User: The bacterial DUF7723 domain-containing protein presents a site where greasy side chains lie among acidic and polar ones, spread over a helix, strands and loops. How can a nanobody cover the greasy parts without burying charges unpaired?

The target sequence is MPDIKSIADGADIIVNGYAFTRKDDCIHVLNLNSPDKAVVFSLDGEVLETTMDDIELSIASRYLKQNLKFMED

The starting nanobody is QWQLVESGGGLVQAGGSLRLSCTASGFPIRRAAVGWYRQTAGNEREWVAFITPLGLTVYADSVKGRFTISRDNAKNTVYLQMNSLKPEDTAVYYCAAWDGSSDDASWGQGTPVTVSS

The two are predicted to dock like this:
């Protein structure tokens, strides 16, 4: 297992085992319990690249939408 | 059967640089999360750096600004560029990969690095 604590400390937000990091005008999401599962969202919430299946992706998208206000002014 | 092989270790003077390689065979590294670890005698393995399948990199505080993890999917290889090396960086370096097929990582055999003052 990767060092979840160190990865979590570098994230902007952690929601239910997912780490969200804003980088290069994108939002990177990593499943901390399954670190091969990741997604990159545009700042508008559009999926740019993913290793998640459709179900996990909908979950990550919902968490992004629910937490967008904490990543804005 | 898939394997990870580390290379690039050796003896280097403090302030010097080395580039470690972690080459996978039997599976595509592009789909895996990959981490570098190091271990000194009598101690637990210490995490050093991590790269996600989508290219996000994370580093331990002790190596931030000095080490860079990267991936070359065409060569099926993950690198650790180690700059500004210190004697405390002396260790055996291991790479580990997680591809989602199990909770356990696949590990290489390790590559020793010695940094002399």
């Amino acid at each position: 297992m990767p060092d979840i604590k160190s990865i979590a400390d570098g994230a902007d937000i952690i929601v239910n085992g997912y780490a969200f990091t804003r980088k290069d005008d994108c939002i990177h999401v990593l499943n901390l319990n399954s670190p091969d599962k990741a997604v990159v969202f545009s700042l508008d919430g559009e999926v740019l690249e993913t290793t998640m299946d459709d179900i996990e992706l909908s979950i990550a998208s919902r968490y992004l939408k629910q937490n967008l206000k904490f990543m804005e002014d | 059967q898939w394997q990870l092989v580390e290379s690039g270790g050796g003896l280097v003077q403090a302030g010097g640089s080395l580039r470690l390689s972690c080459t996978a065979s039997g599976f595509p590294i592009r789909r895996a999360a990959v981490g570098w670890y190091r271990q000194t005698a009598g101690n637990e393995r210490e995490w050093v750096a991590f790269i996600t399948p989508l290219g996000l990199t994370v580093y331990a505080d002790s190596v931030k600004g000095r080490f860079t993890i990267s991936r070359d999917n065409a060569k099926n290889t993950v690198y650790l560029q180690m700059n500004s090396l210190k004697p405390e960086d002396t260790a055996v370096y291991y790479c580990a990969a997680w591809d989602g097929s199990s909770d356990d990582a696949s590990w290489g055999q390790g590559t020793p690095v010695t940094v002399s003052s």

Advisor: It starts with CDR2 across the target's strands, framework residues against the helix, and side chains from all three CDRs around the target's loop residue P35. Numbering is sequential along each chain, with no antibody scheme. All structures and effects on binding here are computed, so they are plausible guesses rather than measurements.

User: What happens in trial 1, with R31→L in CDR1, L54→Y in CDR2 and G100→K in CDR3?

Advisor: They are predicted to impair binding. L54 originally lies on the target's A38, V39, V40, E49 and T51, where tyrosine may be too bulky. R31 and G100 only graze the target. The variant has no reliable placement, so its contacts are unknown.

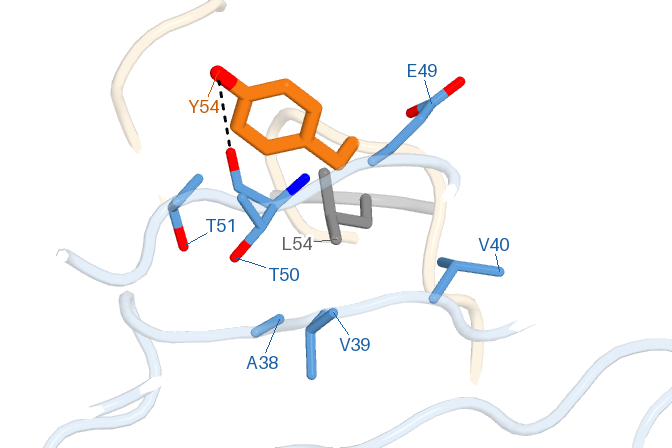
L54→Y near the target's A38, V39 and V40, with the old side chain gray, the new one orange and target residues blue. In every panel, a dashed line is a polar contact in that particular model; the text follows the consensus of the predictions, so the two can differ.

User: And trial 2, R31→N with L56→V in CDR2?

Advisor: This is a predicted loss. L56 rests against the target's H28, which the shorter valine might not reach, though the new complex is too uncertain to tell.

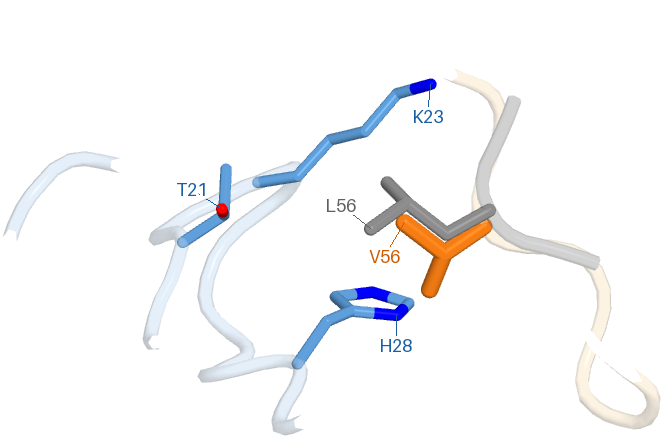
L56→V beside the target's T21, K23 and H28.

User: How does trial 3 fare, with R31→Y, T52→I and P53→F?

Advisor: It comes out behind in the prediction, without a dependable pose. In CDR2, T52 meets the target's L30 and P53 its D36. Larger side chains could crowd both, and losing proline may loosen the loop.

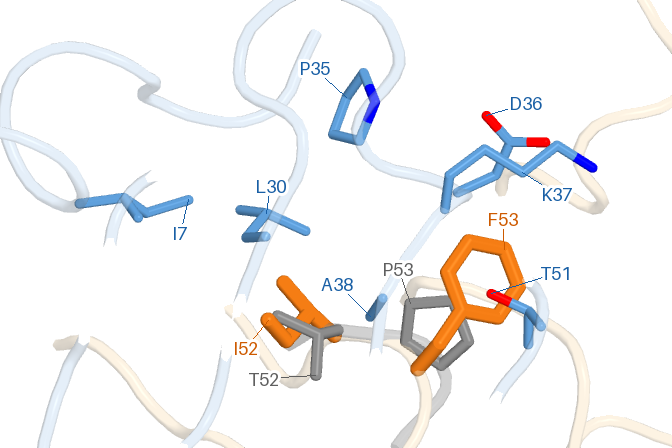
P53→F and T52→I near the target's L30, P35 and D36.

User: Trial 4 combines L54→T, L56→Y and G100→Y. What follows?

Advisor: The combination is predicted to be damaging. Threonine would bring a hydroxyl to the target's nonpolar A38 to V40 stretch, but the binder's position is unresolved and any of these mutations could contribute.

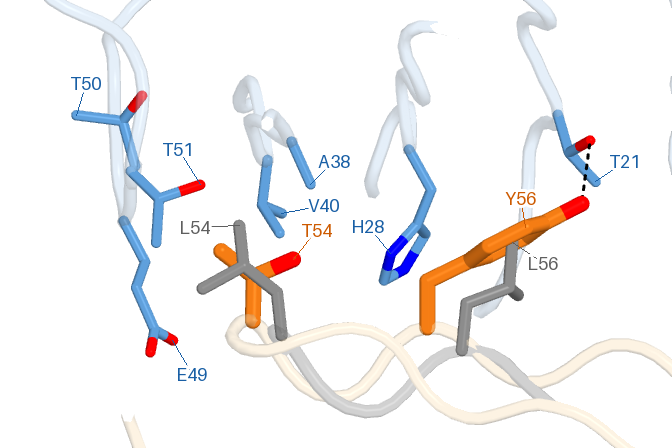
L54→T and L56→Y near the target's H28, A38 and V40.

User: What about W98→Y and D103→Y, both in CDR3, in trial 5?

Advisor: They are predicted to be tolerated, leaving the start as the running best. W98 contacts the target's M1, P2 and P35; tyrosine keeps M1 and P35 and trades P2 for S34, suggesting that a smaller ring can serve. Binder position 103 only brushes M1 either way.

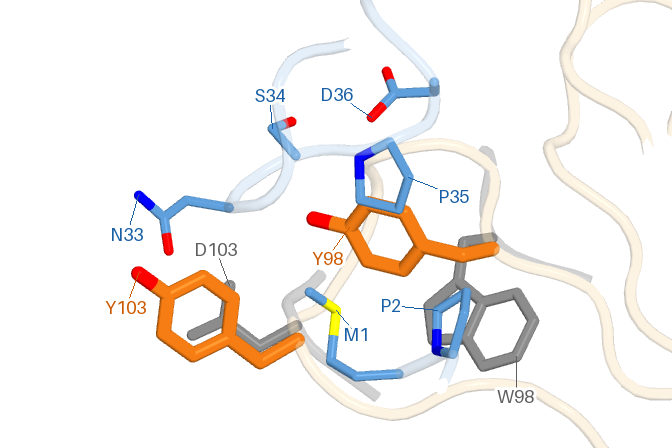
W98→Y and D103→Y near the target's M1, P2 and P35.

User: And F50→P with G100→D in trial 6?

Advisor: The pair is predicted to impair binding, and no clear pose emerges. F50 in CDR2 bridges the target's P2, I7 and P35. Proline removes that aromatic surface and may distort the backbone, while the new aspartate could repel the target's D36.

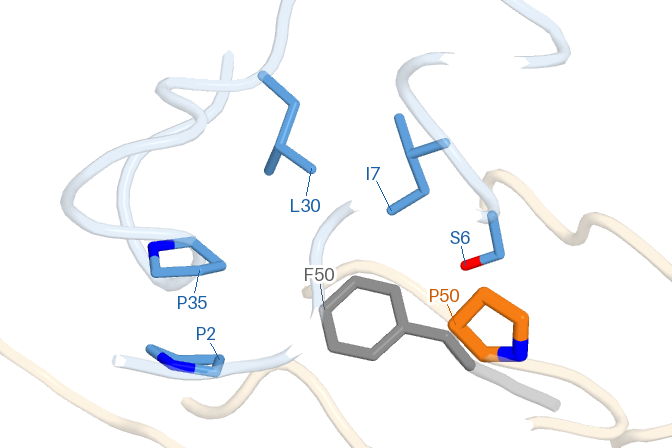
F50→P among the target's P2, I7 and P35.

User: What do L54→V and L56→R do in trial 7?

Advisor: They come out about level in the prediction and are not kept. V54 retains the target's A38 to V40 and E49, exchanging T51 for T50. R56 reaches the target's T21 as well as H28. The binder's R31 now sits near the target's K37, a like-charge pairing that may offset any benefit.

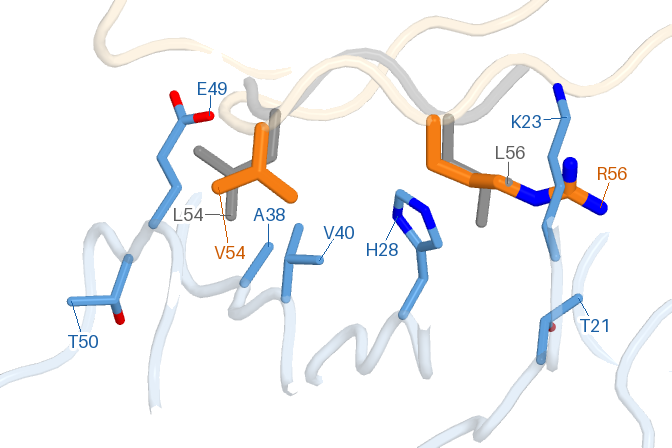
L54→V and L56→R near the target's T21, H28 and V40.

User: Trial 8 has R31→L, L54→I and G100→S. What is the result?

Advisor: It is a predicted loss, with no trustworthy placement. The old contacts explain little: isoleucine preserves leucine's greasy character, and the other positions hardly meet the target.

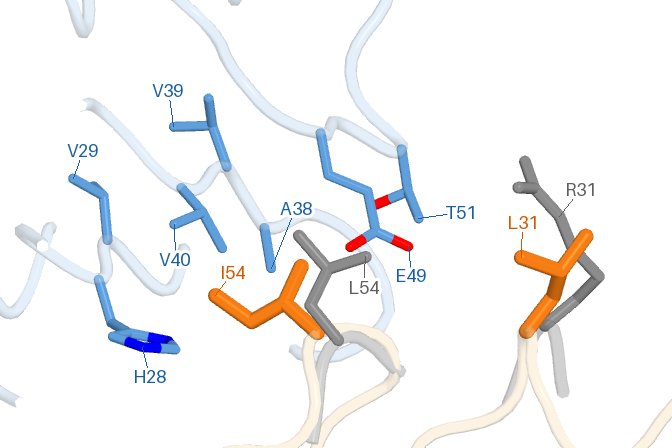
L54→I and R31→L, laid onto the earlier design's pose, near the target's A38, V40 and T51.

User: And trial 9, L54→W with W98→Y?

Advisor: It falls behind in the prediction, its pose undetermined. Since Y98 appears tolerable in trial 5, the likelier cause is tryptophan crowding the target's strands around V39, though neither mutation is tested alone.

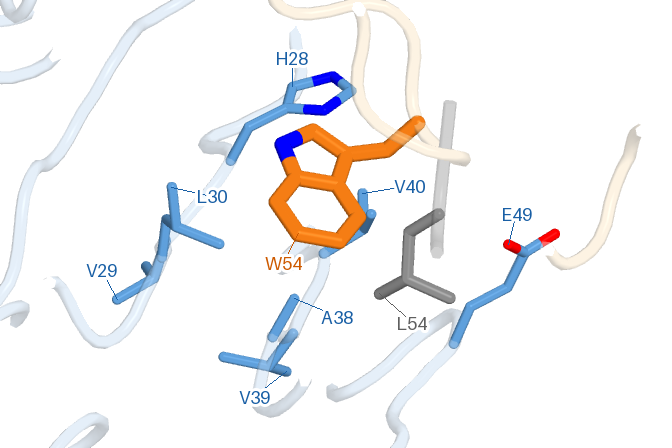
L54→W near the target's A38, V39 and V40.

User: How about A33→I in CDR1, L54→N and W98→E in trial 10?

Advisor: These are predicted to be damaging. A33 and W98 both lean on the target's P35, and L54 on its strands. The new contacts are uncertain, but asparagine and glutamate would be costly to bury against nonpolar surfaces.

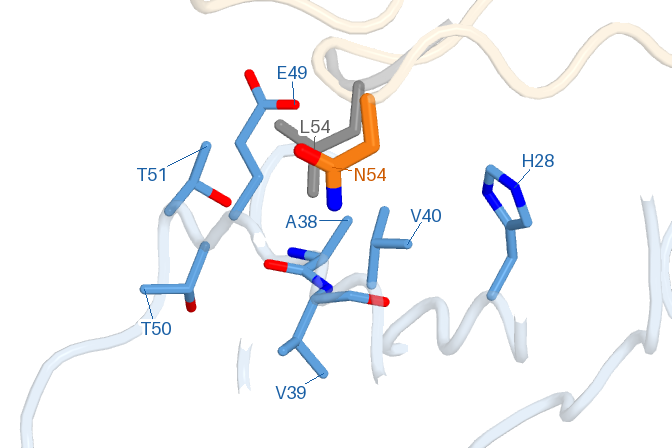
L54→N, laid onto the earlier design's pose, near the target's A38, V40 and E49.

User: What comes of P53→V and L56→G in trial 11?

Advisor: A predicted loss results, with no settled arrangement. Glycine deletes the side chain that meets the target's H28, and both mutations could make CDR2 floppier.

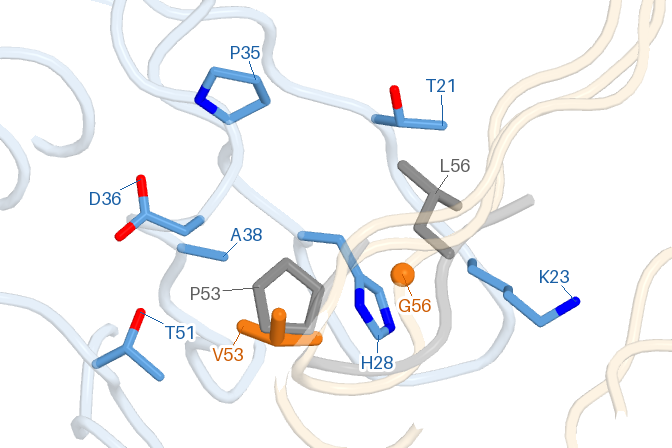
P53→V and L56→G near the target's H28 and D36.

User: And W98→P with G100→A in trial 12?

Advisor: They are predicted to impair binding. Proline probably cannot cover the target's M1, P2 and P35 as tryptophan does, and both mutations restrict the CDR3 backbone. No reliable structure confirms either explanation.

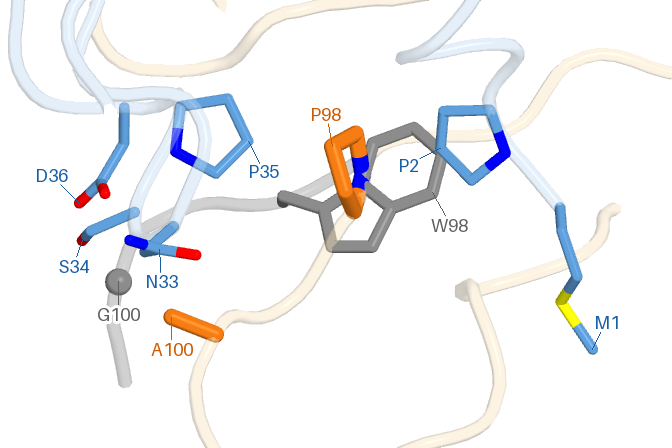
W98→P and G100→A near the target's M1, P2 and P35.

User: Trial 13 brings A33→W, L56→E and W98→I. How does it compare?

Advisor: It trails the running best in the prediction and lacks a convincing pose. Around the target's P35, it adds bulk where alanine fits and removes an aromatic ring, while glutamate replaces a greasy contact with the target's H28. Any of these might hurt.

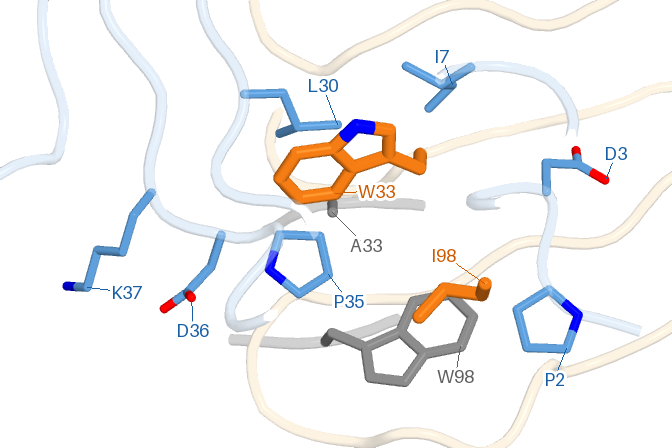
A33→W and W98→I near the target's P2, P35 and D36.

User: What about trial 14, A33→I with G100→R?

Advisor: This is predicted to be damaging, with the geometry left unclear. Arginine could in principle pair with the target's D36, but isoleucine may crowd its P35, or CDR3 may need glycine's flexibility.

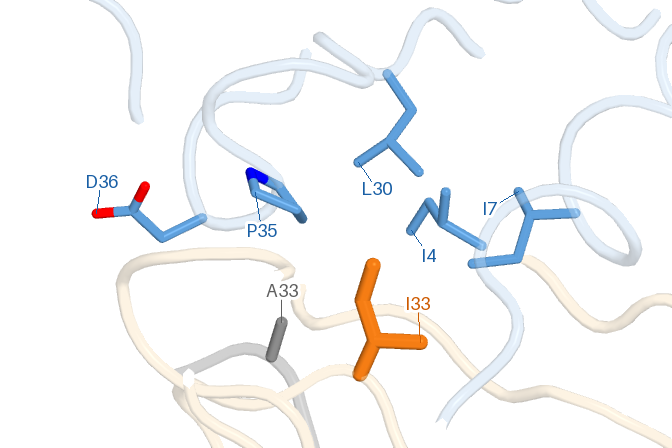
A33→I near the target's L30, P35 and D36.

User: And L56→Y, G100→L and D103→S in trial 15?

Advisor: They give a predicted loss and no credible pose. Of the replaced residues, only L56 has a substantial contact, with the target's H28, so the contacts leave the cause open.

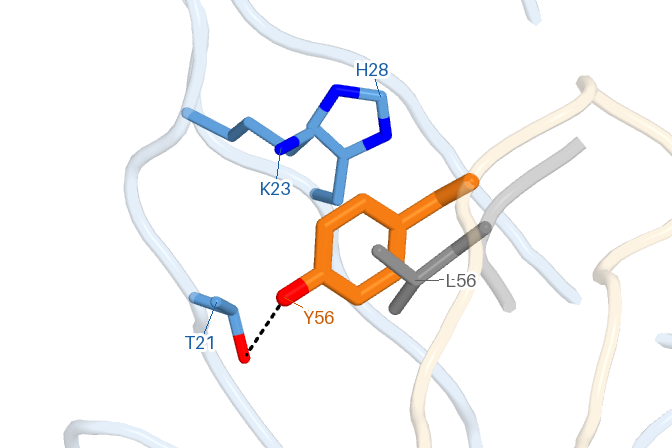
L56→Y beside the target's T21, K23 and H28.

User: What happens with L56→F, W98→F and D99→R in trial 16?

Advisor: They are predicted to improve binding, and this becomes the running best. F56 extends beyond the target's H28 to T21 and K23. F98 keeps the target's P2 and P35 and swaps M1 for I4. The binder's S102 now touches I4 too, and hydrogen bonds to the target's backbone at L32 and N33, perhaps because the smaller ring lets CDR3 settle closer. R99 only skims the target's D36, though it removes a negative charge nearby, and framework W47 loses the target's D3. No single mutation can take the credit.

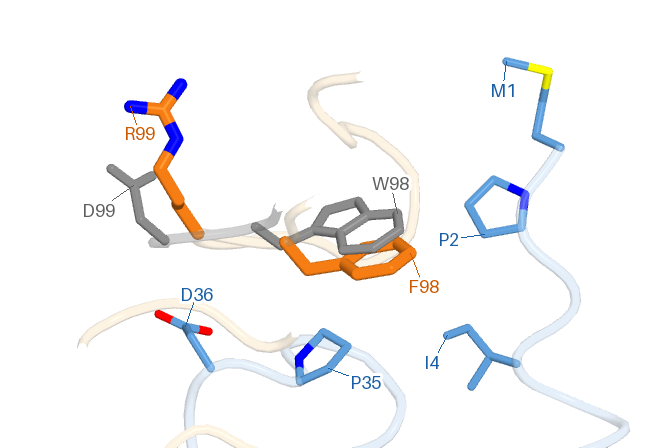
W98→F and D99→R near the target's I4, P35 and D36.

User: From that design, what do F98→M, R99→Y and G100→L do in trial 17?

Advisor: They bring a large predicted loss, and the binder can no longer be placed reliably. Methionine gives up the ring against the target's P2, I4 and P35. G100 lies along the target's N33 to D36 loop, where leucine may not fit.

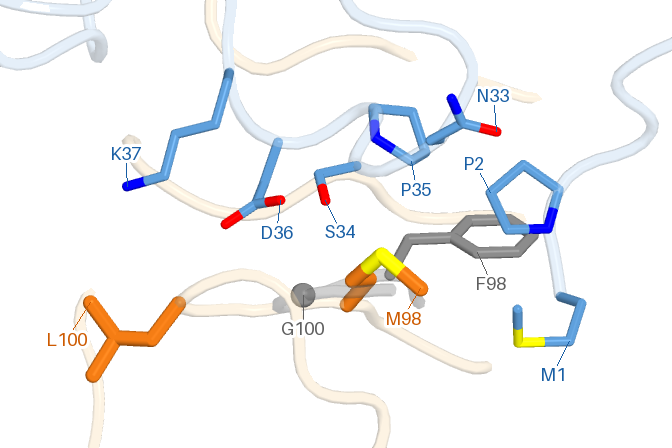
F98→M and G100→L near the target's P2, S34 and P35.

User: And trial 18, A33→G with V58→L in CDR2?

Advisor: This is a large predicted gain, and both are kept. The contacts do not explain it. G33 has less contact with the target's P35 than alanine does, and L58 exchanges valine's packing on the target's I7 for glancing contacts with I7, G10, A11, T21 and L30. L54 also loses the target's V40, and F98 its P2. The binder may simply seat itself a little differently.

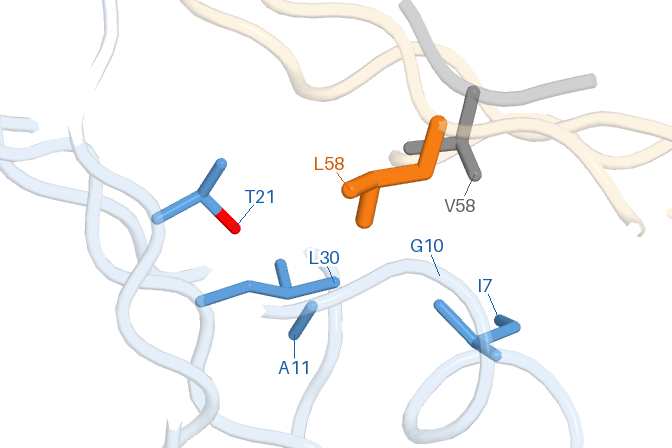
V58→L near the target's I7, G10, A11, T21 and L30.

User: Which design is best overall?

Advisor: The design from trial 18, carrying A33→G, L56→F, V58→L, W98→F and D99→R, comes out far ahead of the start in the prediction, with a moderately confident interface.

Its sequence is QWQLVESGGGLVQAGGSLRLSCTASGFPIRRAGVGWYRQTAGNEREWVAFITPLGFTLYADSVKGRFTISRDNAKNTVYLQMNSLKPEDTAVYYCAAFRGSSDDASWGQGTPVTVSS

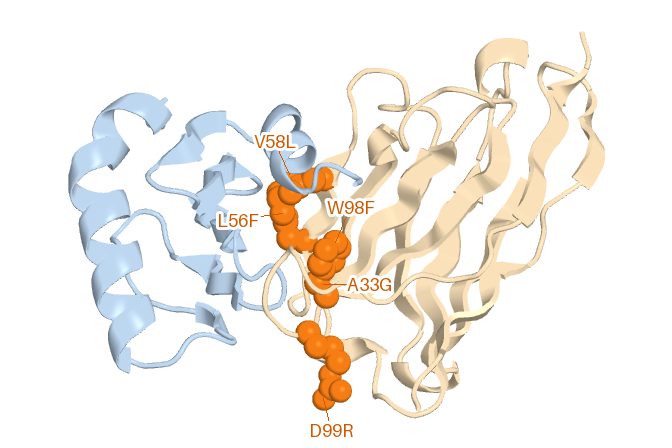
The final complex, with the target pale blue, the binder pale orange and side chains that differ from the start as orange spheres.

User: What does this target want from a binder?

Advisor: The predictions favor aromatic rings at binder positions 50 and 98 around the target's P35, with F50 also covering its I7 and L30. Along the target's strands, they favor a modest aliphatic residue at binder position 54 and a side chain such as F56 that spans the target's T21, K23 and H28. T52 and P53 hold the target's L30 and D36, while G100 and S102 hydrogen bond to its L32 to S34 loop. Framework W47 covers the helix, and Y37, R45 and W107 surround the target's P2.

They also favor a tiny residue at binder position 33, with glycine there and leucine at 58 doing best as a pair. They argue against bulk at 33, large rings or polar groups at 54, nonaromatic residues at 98, and replacing R31, F50, P53 or G100. Each caution is an inference, because these mutations all occur in combinations.